The target is a MarR family winged helix-turn-helix transcriptional regulator from Demequina. The site in question is mostly helical, with a short piece of strand and some loops, including part of the C-terminal tail.

Target sequence: MRDAREEALAQLVTAVHRMIRVTVATHGDRTASSTRQLLATLHSEGEMSMRELSAALRIAAPALAHSVAMLEDRGLLTRRLDPSGSRADMIMLTDAGNDEAEAWHAQLSAMILPGLAHLSDDDWEVVAGAAARIASFDGGALTVPPPSEPPGPRPV

The binder was a 118-residue nanobody, which started as: QVQLVESGGGLVQAGGSLRLSCAASGSTSGVQNMGWYRQAPGKQRDFLAVILKLGTANYADSVKGRFTISRDNAKNTAYLQMNSLKVEDTAVYYCAANRGYGPRLHYWGQGTQVTVSS

Backbone model:
Amino acid sequence: MRDAREEALAQLVTAVHRMIRVTVATHGDRTASSTRQLLATLHSEGEMSMRELSAALRIAAPALAHSVAMLEDRGLLTRRLDPSGSRADMIMLTDAGNDEAEAWHAQLSAMILPGLAHLSDDDWEVVAGAAARIASFDGGALTVPPPSEPPGPRPV
Amino acid sequence: QVQLVESGGGLVQAGGSLRLSCAASGSTSGVQNMGWYRQAPGKQRDFLAVILKLGTANYADSVKGRFTISRDNAKNTAYLQMNSLKVEDTAVYYCAANRGYGPRLHYWGQGTQVTVSS
Repeated sequence: MRDAREEALAQLVTAVHRMIRVTVATHGDRTASSTRQLLATLHSEGEMSMRELSAALRIAAPALAHSVAMLEDRGLLTRRLDPSGSRADMIMLTDAGNDEAEAWHAQLSAMILPGLAHLSDDDWEVVAGAAARIASFDGGALTVPPPSEPPGPRPV
Repeated sequence: QVQLVESGGGLVQAGGSLRLSCAASGSTSGVQNMGWYRQAPGKQRDFLAVILKLGTANYADSVKGRFTISRDNAKNTAYLQMNSLKVEDTAVYYCAANRGYGPRLHYWGQGTQVTVSS
């Protein structure tokens, strides 16, 4: 017998998966999809190392390196050297990269919203409340500490 | 890039109220979460409140019921109404924001001092 929390989570995950499938089925460009996943990940998480990105996206390092270089050439992301002199460069979106990720979220919304046209304003308040609670799920994420010092000018 | 500027800090007597403002400028159309933190001398920064673009707010337990976060999306401004202030609320108050849908806040203001006297 499944408790109410497990049932609610299963229903939510299933609904989200169906919404994502609509965007894949109607979009048609798989190369653009992997590029958008990279941009979306940096958009939501902020700067990341290649190792962190590889793990988050489940993409092998050589394919990831190719995608990062291509997006860097397009001016959508840039690198910041680790000030400690470690081997890991941090990868971050430029303003243009953030704009591209945000434009993609608007396109996804436009594809999904017709299938939700029956939802009331009250239903949308419930959805917004749920999204807010789920977005802060990681137990430490509610208290994300500010950086010890602000990001400096581009190193070197 | 997003720049954040806090205002409304100052000296107030215990039991009093203050309203802090945080104005965002720059690439603000994508700003999703806005939040408030504080740091007392010799202590770590503490989370106080966060508000989503859609208006849903979350609070730290220590300020729930005394502090209220709100935002005006047209002005790209968040507010922190602080009531029933105590001496232990004395701190530098920081605004923070992000452009993503994740919980991590990427942009930080320089802070505004709030001093509560007994």

Residues are numbered sequentially along each chain, not by an antibody scheme. At each step, a script made one edit to the parent sequence, meaning the best design so far. The structures and outcomes were all computed rather than measured, so read every effect on binding as a prediction.

The first step was G102R, in the binder's CDR3. When it was applied, contact with the target was predicted to weaken, and the starting design remained the parent sequence. Arginine put a long, positive side chain where flexible glycine had none, but neither version could be placed reliably on the target, so no contact explains the loss.

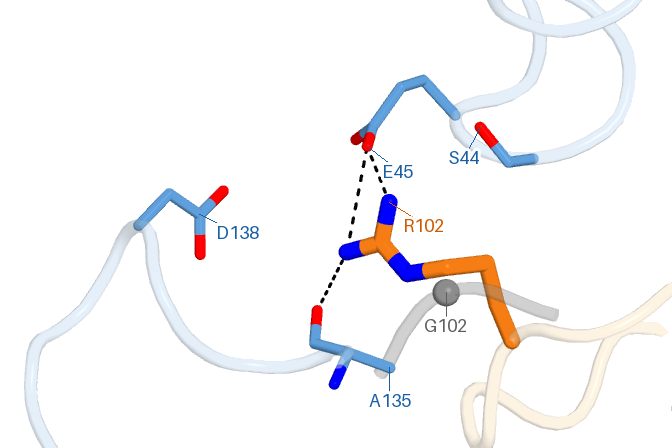
G102R near target S44, E45, A135 and D138, with the old side chain in gray, the new one in orange and target residues in blue. These views use one predicted model apiece and draw its polar contacts as dashes; a bond that most other predictions lack is treated as absent in the text.

Introduced into the same loop, G100Q gave a lower predicted affinity and was dropped. Glycine allows backbone shapes that glutamine adopts less easily, which may have mattered, though the binding geometry was still uncertain.

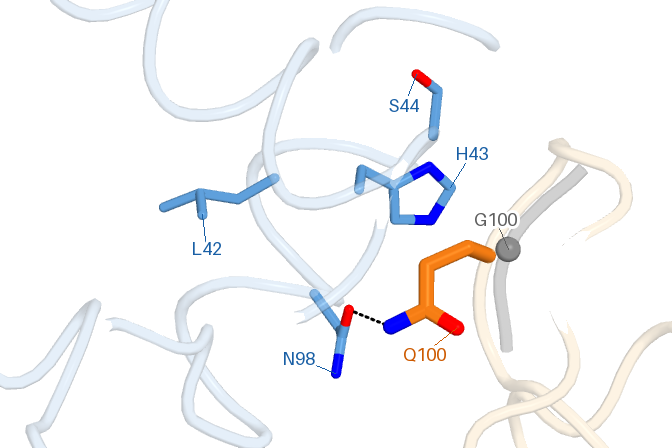
G100Q with target L42, H43, S44 and N98.

Back at binder position 102, the modeled interaction between the target and the G102N variant suffered, so the parent sequence stood. There was again no dependable structure to inspect. With both a small neutral side chain and a long charged one faring worse, the loss of glycine itself may have been the cost.

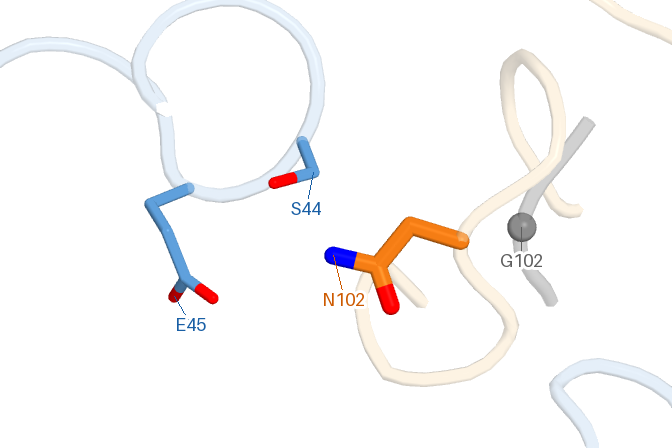
G102N with target S44 and E45.

The binder was next altered by L54R, in CDR2. Its predicted grip on the target loosened, and the edit was discarded. A hydrophobic side chain had become a charged one, but the models were too unsettled to show what either touched.

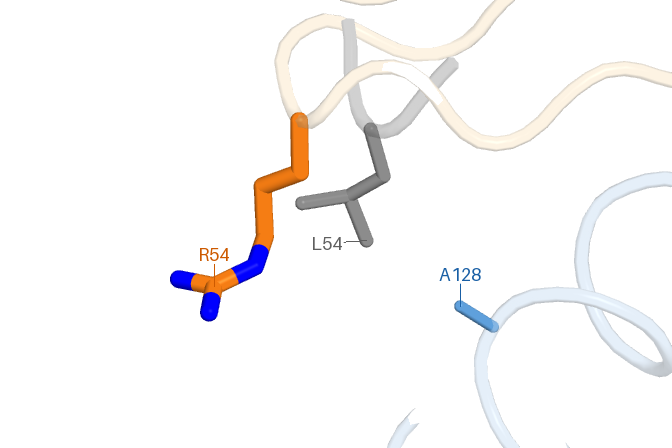
L54R with target A128.

The L54F variant was predicted to bind about as well as the parent sequence, which stayed in place. Phenylalanine kept the hydrophobic character that arginine had removed. That hints at a preference for a nonpolar residue here, although no trustworthy contacts backed it up.

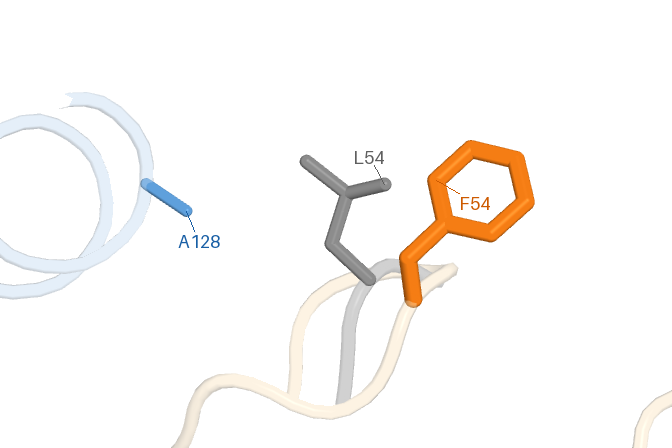
L54F with target A128.

Under R99I, in CDR3, the computed affinity moved downward, and the arginine was retained. Isoleucine is shorter, branched and uncharged. With the nanobody still lacking a well-defined position on the target, it was unclear which difference counted.

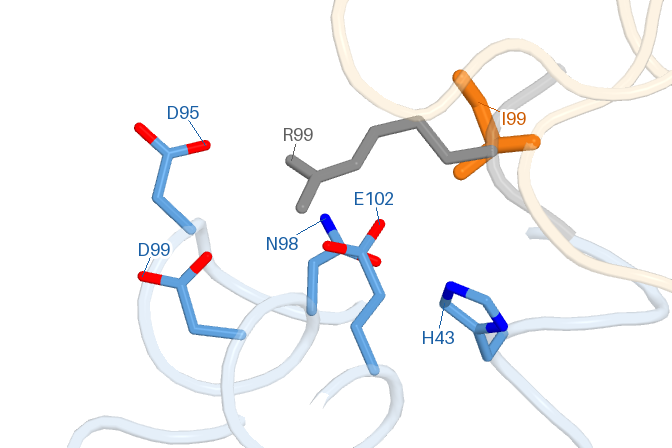
R99I with target H43, D95, N98, D99 and E102.

When H106Y was applied, further along CDR3, predicted binding strengthened greatly, and the variant became the parent sequence. For the first time, the nanobody settled into a credible pose. Its Y106 hydrogen-bonded to the backbone of target H43 and lay against target E45 and G46, where a helix gives way to a loop. Tyrosine reaches further than histidine and pairs a broad ring with a hydroxyl, which plausibly let it cover this patch and anchor to the main chain at once.

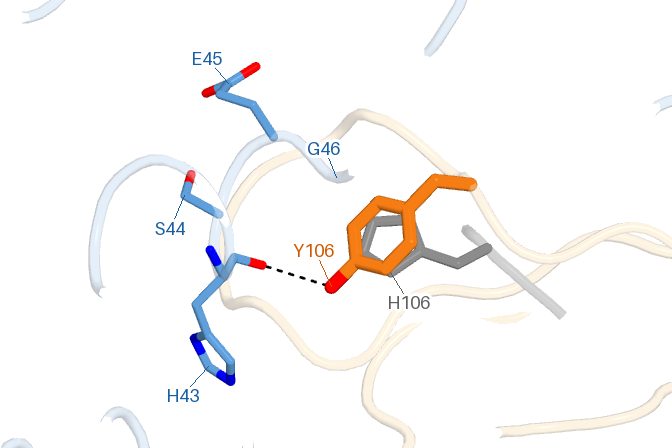
H106Y with target H43, S44, E45 and G46.

Introduced into this new parent sequence, the CDR3 edit P103D severely compromised the predicted affinity and was rejected. The proline had rested against target L142, whereas the aspartate variant had no reliable placement at all. A charge is a poor partner for leucine, and losing proline's rigid ring may also have let the loop slip out of shape.

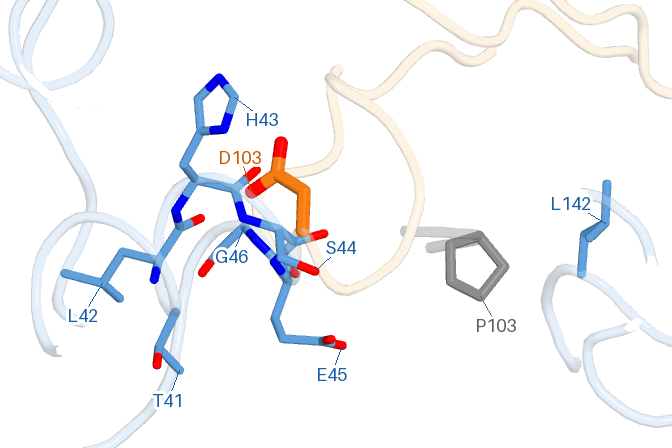
P103D, laid onto the earlier design's pose, with target T41 through G46 and L142.

In CDR1, the edit was Q32R, and the modeled interaction with the target benefited. The glutamine had made no consistent contact, while the arginine just grazed target H43 and E102. Such light contact explains little by itself, but a positive charge near acidic E102 probably helped. Q32R was carried forward alongside H106Y.

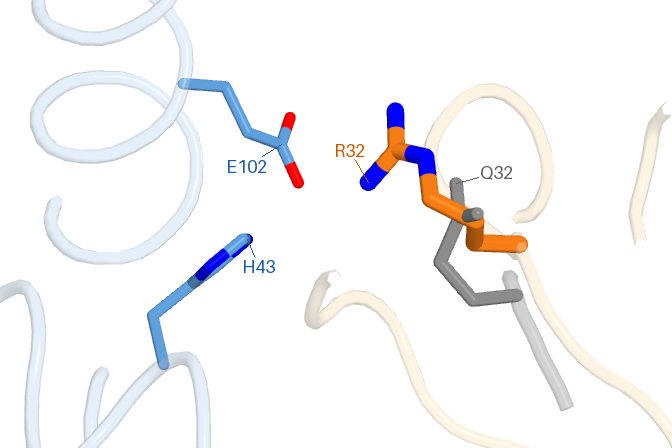
Q32R with target H43 and E102.

The binder was then altered by S27V, also in CDR1. Its predicted grip stayed roughly as it was, and the edit was not adopted. Serine had hydrogen-bonded to target D95. Valine, which has no hydroxyl, found no lasting partner, and the pose shifted. Either that bond contributed little or the shift made up for it.

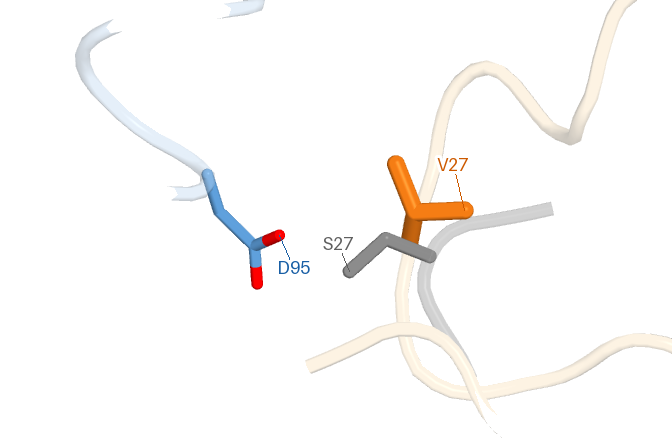
S27V with target D95.

The R99A variant was predicted to bind far worse and was set aside. In the parent sequence, R99 of CDR3 formed salt bridges with target D95, D99 and E102, leaned on N98, and hydrogen-bonded through its own backbone to H43. Alanine merely brushed H43, and the nanobody took up a different pose. The arginine's reach and charge appeared to fasten the loop to the acidic face of this target helix.

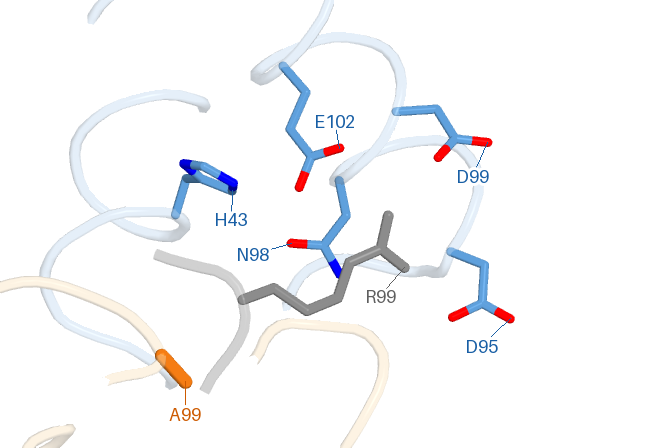
R99A with target H43, D95, N98, D99 and E102.

Under R99P, the computed affinity moved sharply downward, leaving the parent sequence unchanged. In place of the arginine's network there was no convincing pose. Proline cannot form salt bridges, and it also restricts the backbone and lacks an amide hydrogen, so it may have disturbed the main-chain bond to target H43 as well.

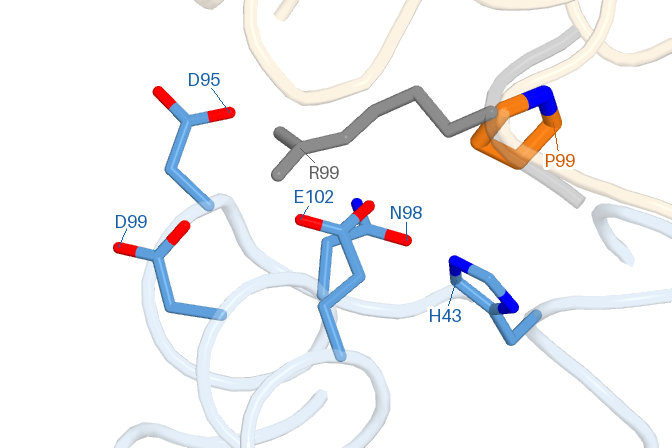
R99P, laid onto the earlier design's pose, with target H43, D95, N98, D99 and E102.

When G100Y was applied next door, contact with the target was predicted to weaken drastically, so the glycine stayed. It had lightly touched target H43 and S44, but with tyrosine the nanobody no longer docked in a well-defined way. Together with G100Q, this suggests that the position has little room for a large side chain or needs glycine's flexibility.

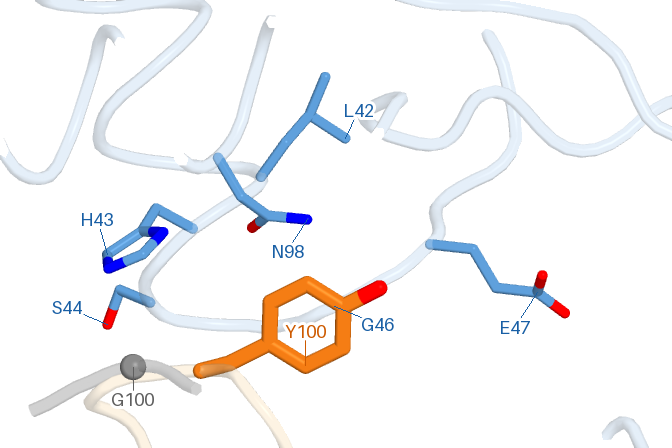
G100Y with target L42, H43, S44, G46, E47 and N98.

Introduced into CDR2, L52F gave an improved predicted affinity and joined the parent sequence. Leucine had sat against target A132, and phenylalanine spanned both A132 and A135. These small side chains, about a helical turn apart, likely offer a flat ring a good resting place. The pose also shifted, adding contacts elsewhere: binder R32 formed a salt bridge with target E102, binder R45 met target P153, and binder N58 hydrogen-bonded to the backbone of target A132. Some of the gain may have come from this reseating.

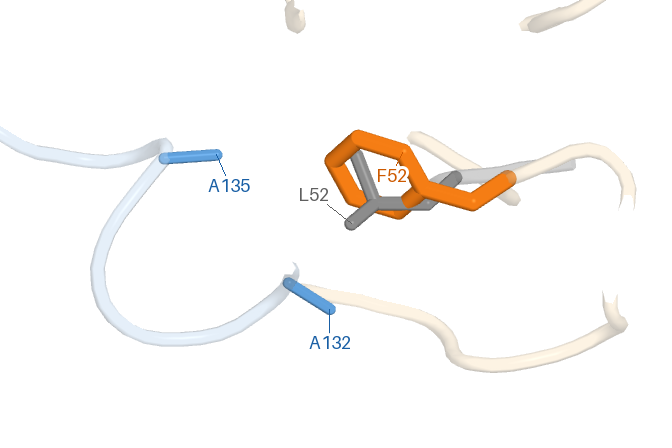
L52F with target A132 and A135.

The modeled interaction between the target and the R99Y variant suffered, and the edit was not kept. Tyrosine preserved the backbone hydrogen bond to target H43 and the contact with N98, but gave up the salt bridges. As the pose shifted, binder F47 and P103 came against target L142 and binder R104 hydrogen-bonded to the backbone of target E45, while binder R45 and W108 left target P153. Bulk and new contacts apparently could not replace the positive charge.

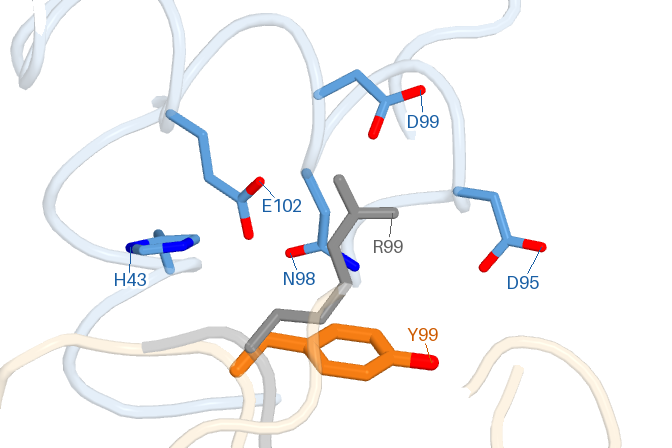
R99Y with target H43, D95, N98, D99 and E102.

The best design overall carried Q32R, L52F and H106Y. It was predicted to bind far better than the starting nanobody, with moderate confidence in the modeled interface.

Final sequence: QVQLVESGGGLVQAGGSLRLSCAASGSTSGVRNMGWYRQAPGKQRDFLAVIFKLGTANYADSVKGRFTISRDNAKNTAYLQMNSLKVEDTAVYYCAANRGYGPRLYYWGQGTQVTVSS

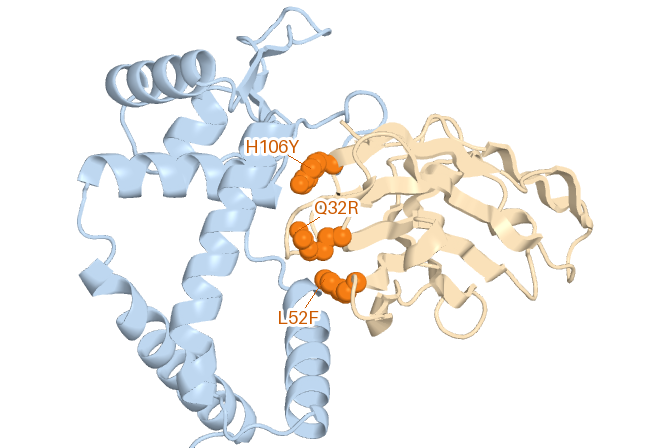
The whole final complex, with the target in pale blue, the binder in pale orange and the side chains that differ from the start as orange spheres.

So what does this target want from a binder? The predictions favor positive charge facing its acidic helix, with binder R99 engaging target D95, D99 and E102, and binder R32 joining in at E102. They also favor aromatic rings in two places: a tyrosine at binder position 106 to cover target H43, E45 and G46 and bond to the backbone there, and a phenylalanine at binder position 52 to lie across target A132 and A135.

Other modeled contacts were never tested by an edit. These included binder Y101 against target H43 and H105, a salt bridge from binder R104 to target E45, and the binder's framework residues R45, Y94 and W108 around target P153.

The predictions argue against trading binder R99 for an uncharged residue, putting aspartate at 103 or adding bulk at 100. On weaker evidence, gathered before there was a settled pose, they also favor keeping glycine at binder position 102 and avoiding arginine at 54. Valine at 27 and phenylalanine at 54 were tolerated in the binder, but brought no predicted gain.